Q: The target is HesB, an Fe-S cluster assembly protein from Actinomycetes, possibly just one domain of it. The binder is an antibody Fv.

Target: MLQLTENATTIVRSISEQSQGAGLRLASNAEPDGALSAALVPTAEAEDQVIEQEGARVFLDQGAAAELDDKILDAGMDASGNVQFGISQQG

Starting design: VH: EVQLVQSGAEVKKPGESLKISCKGSGYGFNAYKIGWVRQMPGKGLEWMGDIALILTETYYSEKFKVQVTISADKSISTAYLQWSSLKASDTAMYYCARVMQITNLGYDYWGQGTLVTVSS VL: DIVMTQTPLSLSVTPGQPASISCRSSQSLVDSNGKTKLHWYLQKPGQSPQLLIYEASNRYEGVPDRFSGSGSGTDFTLKISRVEAEDVGVYYCMQMLQLPYTFGQGTKVEIK

The predicted pose of the binder on its target:
């Protein structure tokens, strides 16, 4: 199961608190190869894996769920105020 | 439906203060940056700054940094652009626009604009 | 600052004919994720700007397929395959790679 760092949890929680059911959706994307897409959504899709950690909601489509099962999601802000996500391996 | 609704046109004198607003509705306001864009009469578009709402951080063009203040009230989904002392050269149309902090795919929705006229 | 240069600044087009607008940046607009942070906007007379093309080549939702964007690095083109009366206005390219975000000067498109 995907795990979130403290930083990722804080950022995603800010997004999730905006409305009931809202969260960050990660989905498989064929372009570029292995790239994941990220979007704020008002609710999970029917087949999504739902990860809830300390008020942060993350939704994974089937491909993302498989790809991220042994990973850690990290997040931060760049110099322009845009969110940047990072993926690392669980131990 | 996504909307950004700006406060109405303003006619002011040099030296007066002004605060104009941009209210978002129909979307998750706090996941976005709200940017302010100036258009002087007959001129092009100039980026003034953003407020990034996830952690409430402001970013300014150096040209505008000491001239205006950008702020927001998340509880009412509203961003603000504010002058403490207007100049005649501040006469312009001012637009707000949103961009999602996570995807950053350009300003996709714009307010209707607020015309500010500063004259003696 | 990244300087955005548009050519031409004005364009007069016969209805139904193609139009092409060039935008050049003073440095590469490709970010660390390989995404090109160049966007195209149309400002119709008396209206707010509207997004046409994001990240150089992607049409925004609802934009007619006669609009297309291309280019990479520093050289970008917006094409209108058949100009219609509703396409008149000022077209702007914009970089959102780094602060301060900057626009091109605009290209005014008119019907002759």
């Amino acid at each position: 199961m995907l795990q979130l760092t403290e930083n990722a949890t804080t950022i995603v929680r800010s997004i999730s608190e905006q409305s009931q059911g809202a969260g960050l959706r990660l989905a498989s994307n064929a372009e570029p190869d292995g790239a994941l897409s990220a979007a704020l959504v008002p609710t999970a899709e029917a087949e999504d894996q739902v990860i809830e950690q300390e008020g942060a909601r993350v939704f994974l489509d089937q491909g993302a769920a498989a790809e991220l099962d042994d990973k850690i999601l990290d997040a931060g802000m760049d110099a322009s105020g845009n969110v940047q996500f990072g993926i690392s391996q669980q131990g | 439906e996504v909307q950004l609704v700006q406060s109405g046109a303003e006619v002011k004198k040099p030296g007066e203060s002004l605060k104009i607003s941009c209210k978002g509705s129909g979307y998750g306001f706090n996941a976005y940056k709200i940017g302010w864009v100036r258009q002087m009469p007959g001129k092009g578009l100039e980026w003034m700054g953003d407020i990034a709402l996830i952690l409430t951080e402001t970013y300014y063009s150096e040209k505008f940094k000491v001239q205006v203040t950008i702020s927001a009230d998340k509880s009412i989904s509203t961003a603000y652009l504010q002058w403490s002392s207007l100049k005649a050269s501040d006469t312009a149309m001012y637009y707000c626009a949103r961009v999602m902090q996570i995807t950053n795919l350009g300003y996709d929705y714009w307010g209707q604009g607020t015309l500010v006229t500063v004259s003696s | 600052d990244i300087v955005m240069t548009q050519t031409p600044l004005s364009l007069s087009v016969t209805p139904g004919q193609p139009a092409s607008i060039s935008c050049r940046s003073s440095q590469s607009l490709v970010d660390s994720n390989g995404k090109t942070k160049l966007h195209w906007y149309l400002q119709k007379p008396g209206q707010s700007p509207q997004l046409l093309i994001y990240e150089a080549s992607n049409r925004y939702e609802g934009v007619p397929d006669r609009f297309s964007g291309s280019g990479s690095g520093t050289d970008f083109t917006l094409k209108i395959s058949r100009v219609e009366a509703e396409d008149v206005g000022v077209y702007y390219c914009m970089q959102m790679l780094q602060l301060p975000y900057t626009f091109g000067q605009g290209t005014k498109v008119e019907i002759k």

How does this design sit?

A: The structures and outcomes here come from prediction rather than measurement, so real binding may differ. H: and L: mark the heavy and light chains, each numbered sequentially; target residues have no prefix.

The heavy chain makes most of the contacts. H:A31, H:I54, H:L55, H:M100 and H:I102 cover a hydrophobic surface formed by helix residue I15 and strand residues L40, M77, V83 and F85. CDR-H1 backbone hydrogen-bonds to Q18, while H:K33, H:Y59, H:Q101, H:N104 and L:L99 gather around the stretch from S80 to V83.

Q: H:Y59 in CDR-H2 lies against S80 and G81. How would you characterise the impact of H:Y59V on the bound state?

A: It is predicted to be greatly destabilised, so the starting design remains our template. No reliable pose emerges, but valine probably cannot cover this loop as a broad aromatic ring does.

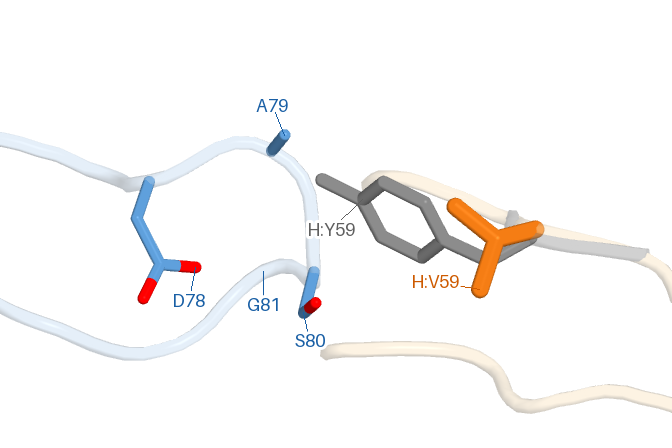
H:Y59V is overlaid on the earlier pose near S80 and G81, with the old side chain gray, the new one orange and target residues blue. In every panel, a dashed line is a polar contact in that particular model; the description keeps to bonds found in a majority of the models.

Q: H:L55 in CDR-H2 touches M77, and L:L99 in CDR-L3 touches S80. Does combining H:L55D with L:L99G hurt binding?

A: Yes, predicted binding suffers badly, and the pose is uncertain. A charge beside methionine or the loss of leucine against S80 could each be costly; this candidate cannot separate them.

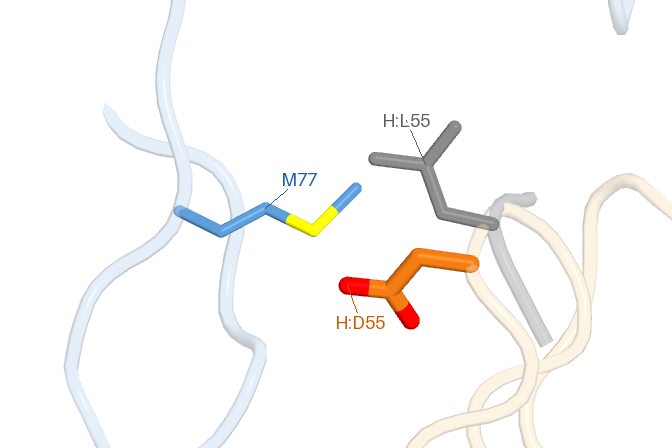
H:L55D is shown beside M77.

Q: H:F29 in CDR-H1 only grazes Q18. Does H:F29L give the target a stronger partner than the template?

A: No, a weaker one is predicted. Without a dependable pose, the contacts offer no explanation.

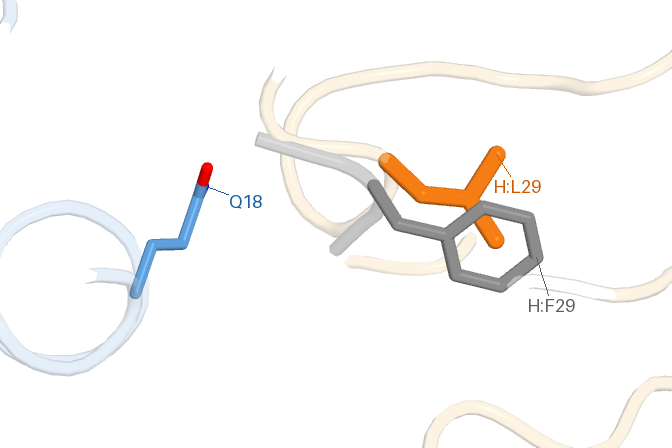
H:F29L is shown beside Q18.

Q: H:I54 in CDR-H2 rests on I15 and M77. How does H:I54F affect the bound state?

A: The modelled complex is greatly destabilised, with no trustworthy pose. Phenylalanine is still hydrophobic, but its ring may be too bulky between helix and strand.

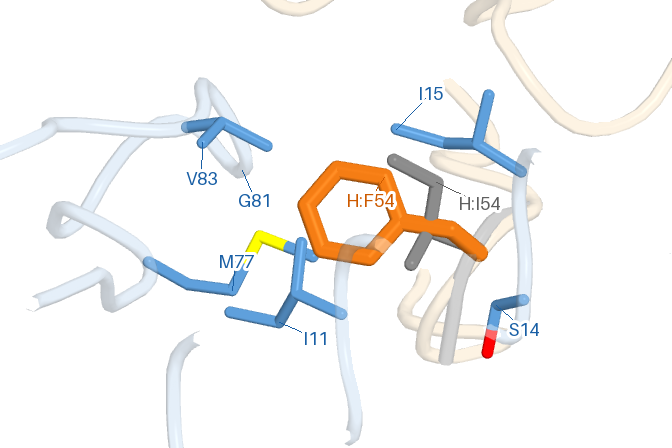
H:I54F is overlaid on the earlier pose near I11, I15, M77 and V83.

Q: H:G28 in CDR-H1 just brushes Q18. Does H:G28Y hurt binding?

A: No, it is predicted to help, and this candidate becomes the template. Tyrosine lies against Q18, L40 and P42. Covering surface that glycine leaves open apparently outweighs losing the backbone hydrogen bond from H:A31 to Q18.

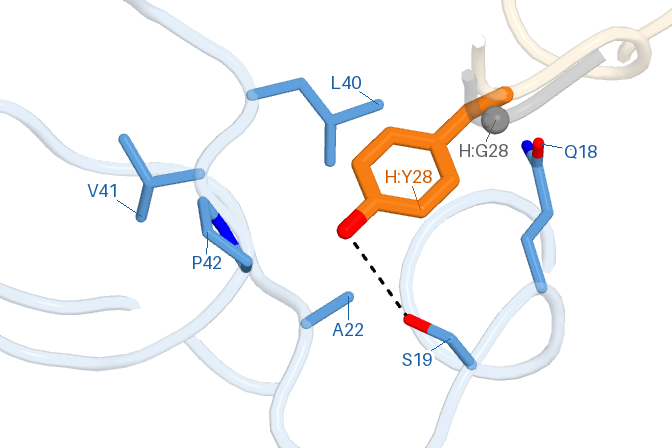
H:G28Y is shown with Q18, L40 and P42.

Q: H:M100 in CDR-H3 contacts L40. Does H:M100D make a stronger partner?

A: Yes, a stronger one by prediction, and it is carried forward. Aspartate has no stable target contact, but H:I102 now reaches A38. The benefit may be indirect, through how the loop settles.

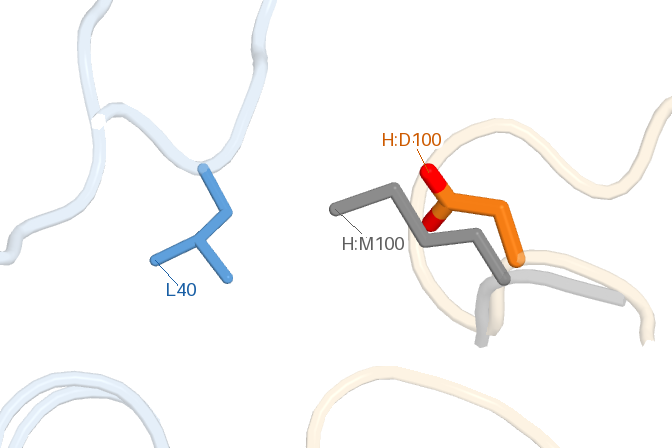
H:M100D is shown beside L40.

Q: H:L55 leans on M77. What does H:L55V do to the bound state?

A: It is expected to destabilise it, so leucine stays. Valine only skims S14 and M77, although H:A31 picks up contact with L40. The shorter side chain probably lacks the reach to cover the methionine.

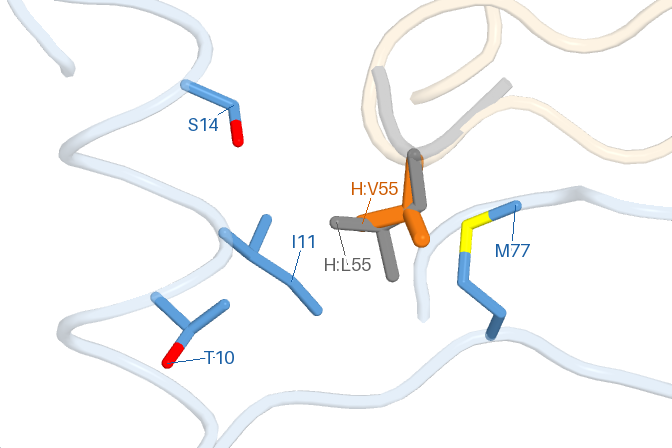
H:L55V is shown with I11, S14 and M77.

Q: L:L97 in CDR-L3 has only marginal contact with S80. Does L:L97Q hurt binding?

A: No, predicted binding is essentially unchanged, and the template stands. Glutamine makes no lasting contact, which suggests a peripheral position.

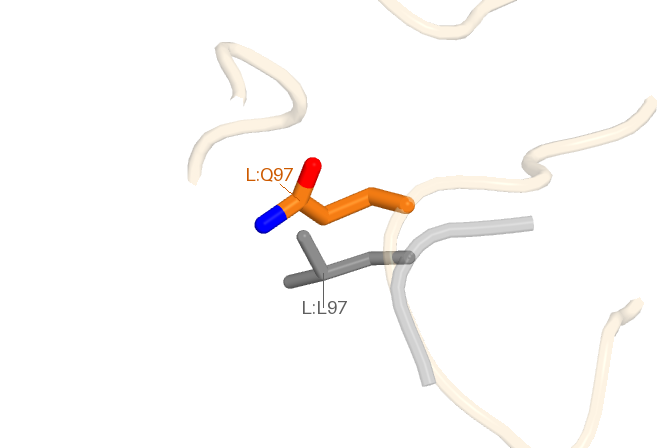
L:L97Q is shown with no target residue close enough to draw.

Q: H:A52 in CDR-H2 grazes G81, while L:L99 rests on S80. Do H:A52L and L:L99V together make a stronger partner?

A: No, a far weaker one is predicted. H:L52 reaches M77, and L:V99 keeps the S80 contact while adding a backbone hydrogen bond with A79. Among other shifts, however, H:K33 loses its packing against G81, H:Y59 leaves S80, and H:N30 loses its hydrogen bond to Q18. Crowding around the target loop is plausible, though neither replacement can be blamed alone.

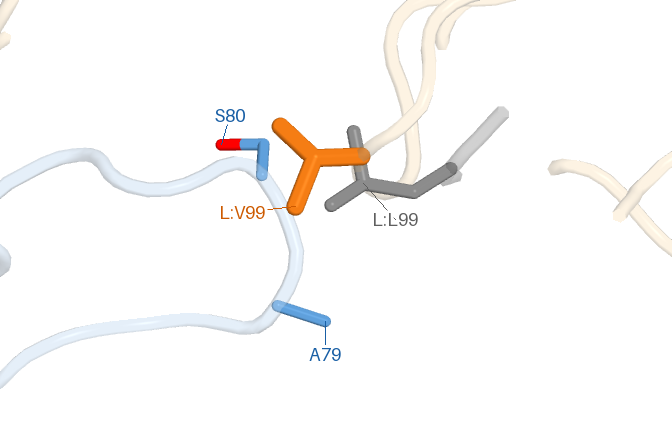
L:L99V is shown with A79 and S80.

Q: In CDR-H1, H:Y28 now touches Q18, S19, L40 and P42, while H:Y32 has no consistent contact. How do H:Y28L and H:Y32H together affect the bound state?

A: It is predicted to be stabilised, and both enter the template. H:L28 lies along L40, V41 and P42, and H:H32 still makes no consistent contact. H:A31 gains L40, while H:K33 loses its packing against G81. Leucine plausibly suits this nonpolar patch, but histidine could contribute indirectly, so the credit belongs to the pair.

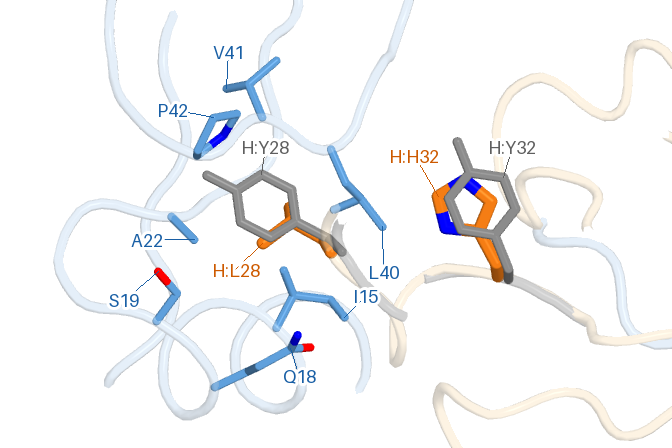
H:Y28L and H:Y32H are shown with Q18, L40, V41 and P42.

Q: H:Q101 in CDR-H3 hydrogen-bonds to the G81 backbone and pairs backbone to backbone with V83. Does H:Q101Y hurt binding?

A: Yes, it hurts predicted binding. Tyrosine keeps the V83 bond and presses against M77 and V83, but the G81 bond goes. H:I54 also loses M77 and H:I102 loses V83, so the ring seems to displace its neighbours from surface they already cover.

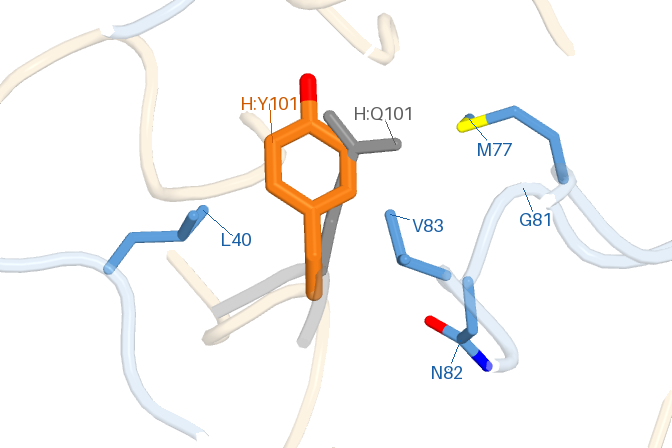
H:Q101Y is shown with M77, G81 and V83.

Q: H:K33 in CDR-H1 hydrogen-bonds to N82 and the S80 backbone. Does H:K33Q give the target a stronger partner?

A: No, the computed partner is far weaker. Yet glutamine keeps both bonds and adds one to the G81 backbone, as does H:Y59, while H:E57 gains M77. These contacts do not explain the loss; lysine's positive charge may matter.

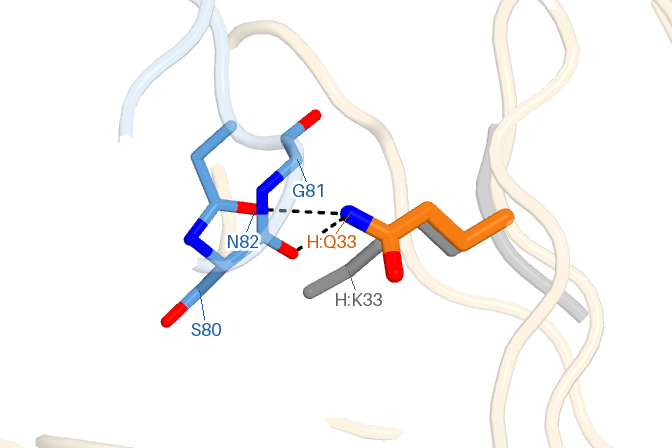
H:K33Q is shown with S80, G81 and N82.

Q: H:N104 in CDR-H3 sits against N82. What is the impact of H:N104L on the bound state?

A: It is about unaltered in the prediction, so asparagine stays. Leucine also rests on N82, suggesting that this contact does not need a polar side chain.

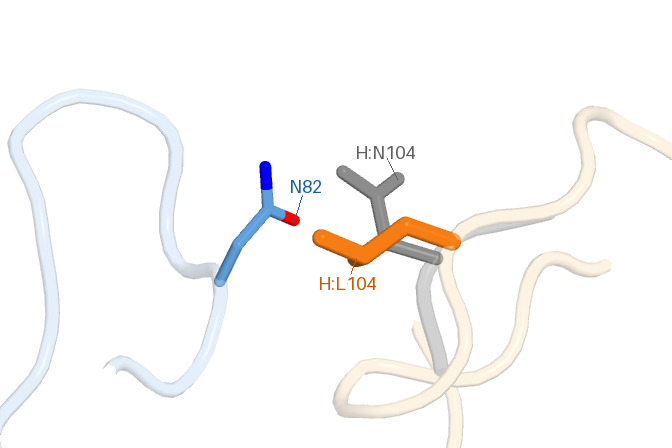
H:N104L is shown beside N82.

Q: H:F29 still only brushes Q18. Does H:F29Q hurt binding?

A: No, modelled binding hardly changes, and the template is kept. H:Q29 makes a backbone hydrogen bond to Q18, and H:L28, H:K33 and H:L55 gain contacts. H:I54 loses M77 and a backbone bond to S14, so gains and losses may cancel. The aromatic ring seems dispensable in this template.

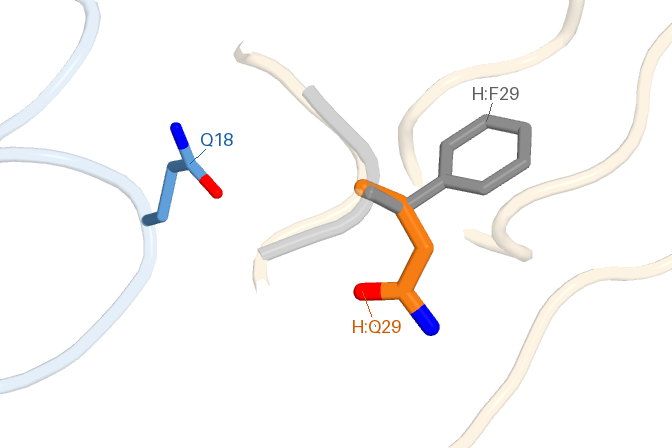
H:F29Q is shown beside Q18.

Q: H:A52 has just its slight contact with G81. Does H:A52F alone make a stronger partner?

A: No, a much weaker one is expected. The ring meets M77, S80 and G81, but H:Y59 loses both S80 and G81, and H:I102 loses A38. Phenylalanine appears to intrude on space that the existing interface needs.

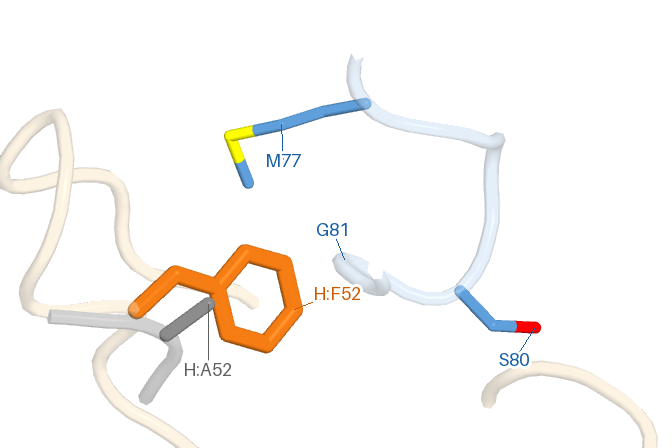
H:A52F is shown with M77, S80 and G81.

Q: H:A31 in CDR-H1 lies against L40. How does H:A31Y change the bound state?

A: It is predicted to be strongly destabilised. Tyrosine touches I15, Q18 and L40 and hydrogen-bonds to the I15 backbone, while H:L28 loses V41. Its bulk may keep CDR-H1 from seating well despite the added contacts.

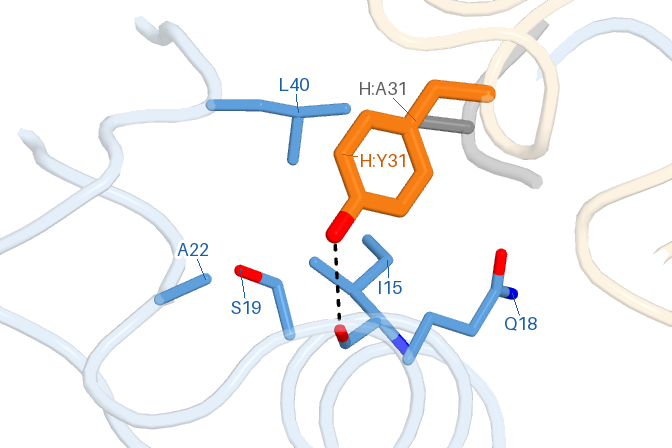
H:A31Y is shown with I15, Q18 and L40.

Q: Back at H:A52, on the edge of G81, does H:A52Y hurt binding?

A: Yes, predicted binding falls sharply. Tyrosine contacts M77, S80 and G81 and hydrogen-bonds to the S80 backbone, while H:I54 loses M77. Together with phenylalanine, and less directly leucine, this suggests there is room here only for a small residue.

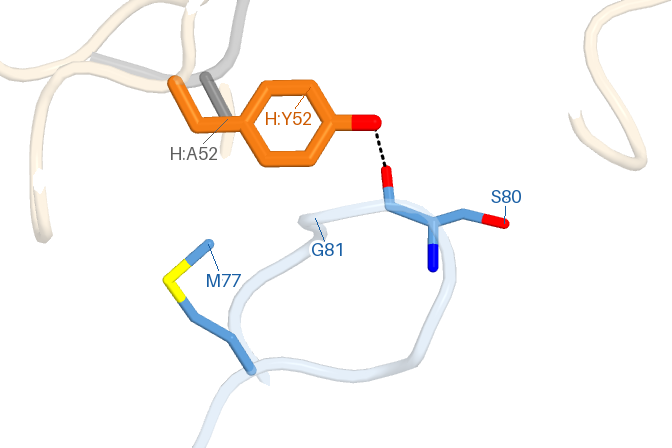
H:A52Y is shown with M77, S80 and G81.

Q: H:T56 in CDR-H2 has no persistent target contact. Does H:T56S make a stronger partner?

A: No, an equivalent one is predicted, so threonine stays. Serine does not engage the target either, which probably explains why the missing methyl group matters little.

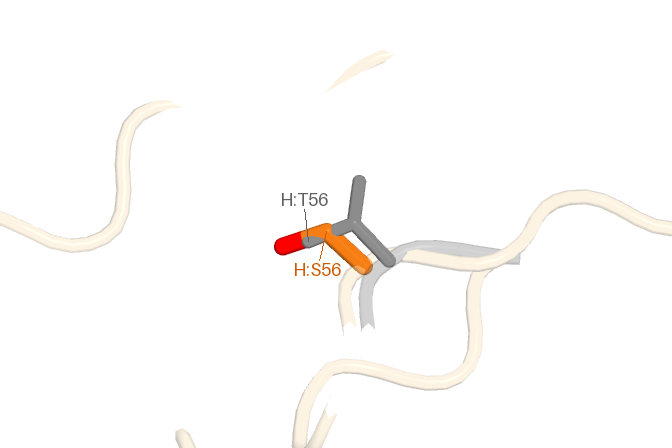
H:T56S is shown with no target residue close enough to draw.

Q: Which design comes out best overall?

A: The one carrying H:G28L, H:Y32H and H:M100D relative to the start. It is predicted to bind far better than the starting design, with a confidently modelled interface.

Final design: VH: EVQLVQSGAEVKKPGESLKISCKGSGYLFNAHKIGWVRQMPGKGLEWMGDIALILTETYYSEKFKVQVTISADKSISTAYLQWSSLKASDTAMYYCARVDQITNLGYDYWGQGTLVTVSS VL: DIVMTQTPLSLSVTPGQPASISCRSSQSLVDSNGKTKLHWYLQKPGQSPQLLIYEASNRYEGVPDRFSGSGSGTDFTLKISRVEAEDVGVYYCMQMLQLPYTFGQGTKVEIK

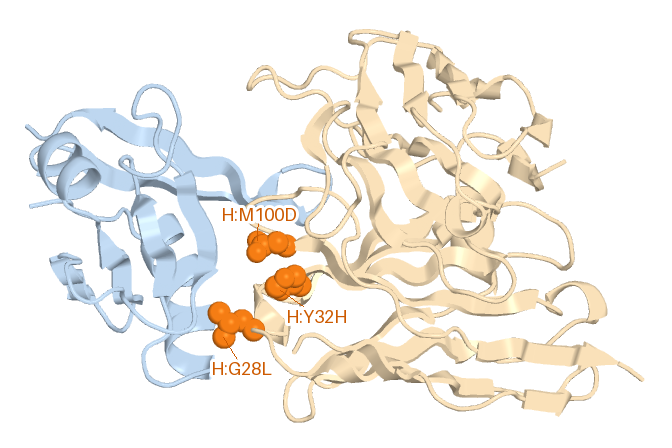
The final complex is shown with the target pale blue, the binder pale orange and side chains that differ from the start as orange spheres.

Q: What does this target want from a binder?

A: The predictions favour aliphatic side chains fitted to its hydrophobic surface: H:I54 against I11, I15, L40 and M77, H:L55 long enough to cover M77, and H:L28 along L40 to P42, a choice seen only together with H:H32. H:I102 covers A38, L40, V83 and F85, though no candidate tests it. Nearby, H:D100 is preferred to methionine despite having no stable contact.

Around S80 to V83, they favour lysine at H:K33 and glutamine at H:Q101 as hydrogen-bond partners, and the aromatic ring of H:Y59 against the loop. L:L99 rests there too, but its own contribution is never isolated. H:T56, H:N104 and L:L97 tolerate the replacements tried.

They argue against bulk at H:A31 and H:A52, a ring at H:I54 or H:Q101, and shortening H:L55 or H:Y59. Extra contacts alone do not ensure better predicted binding, especially when a larger side chain gains them at its neighbours' expense.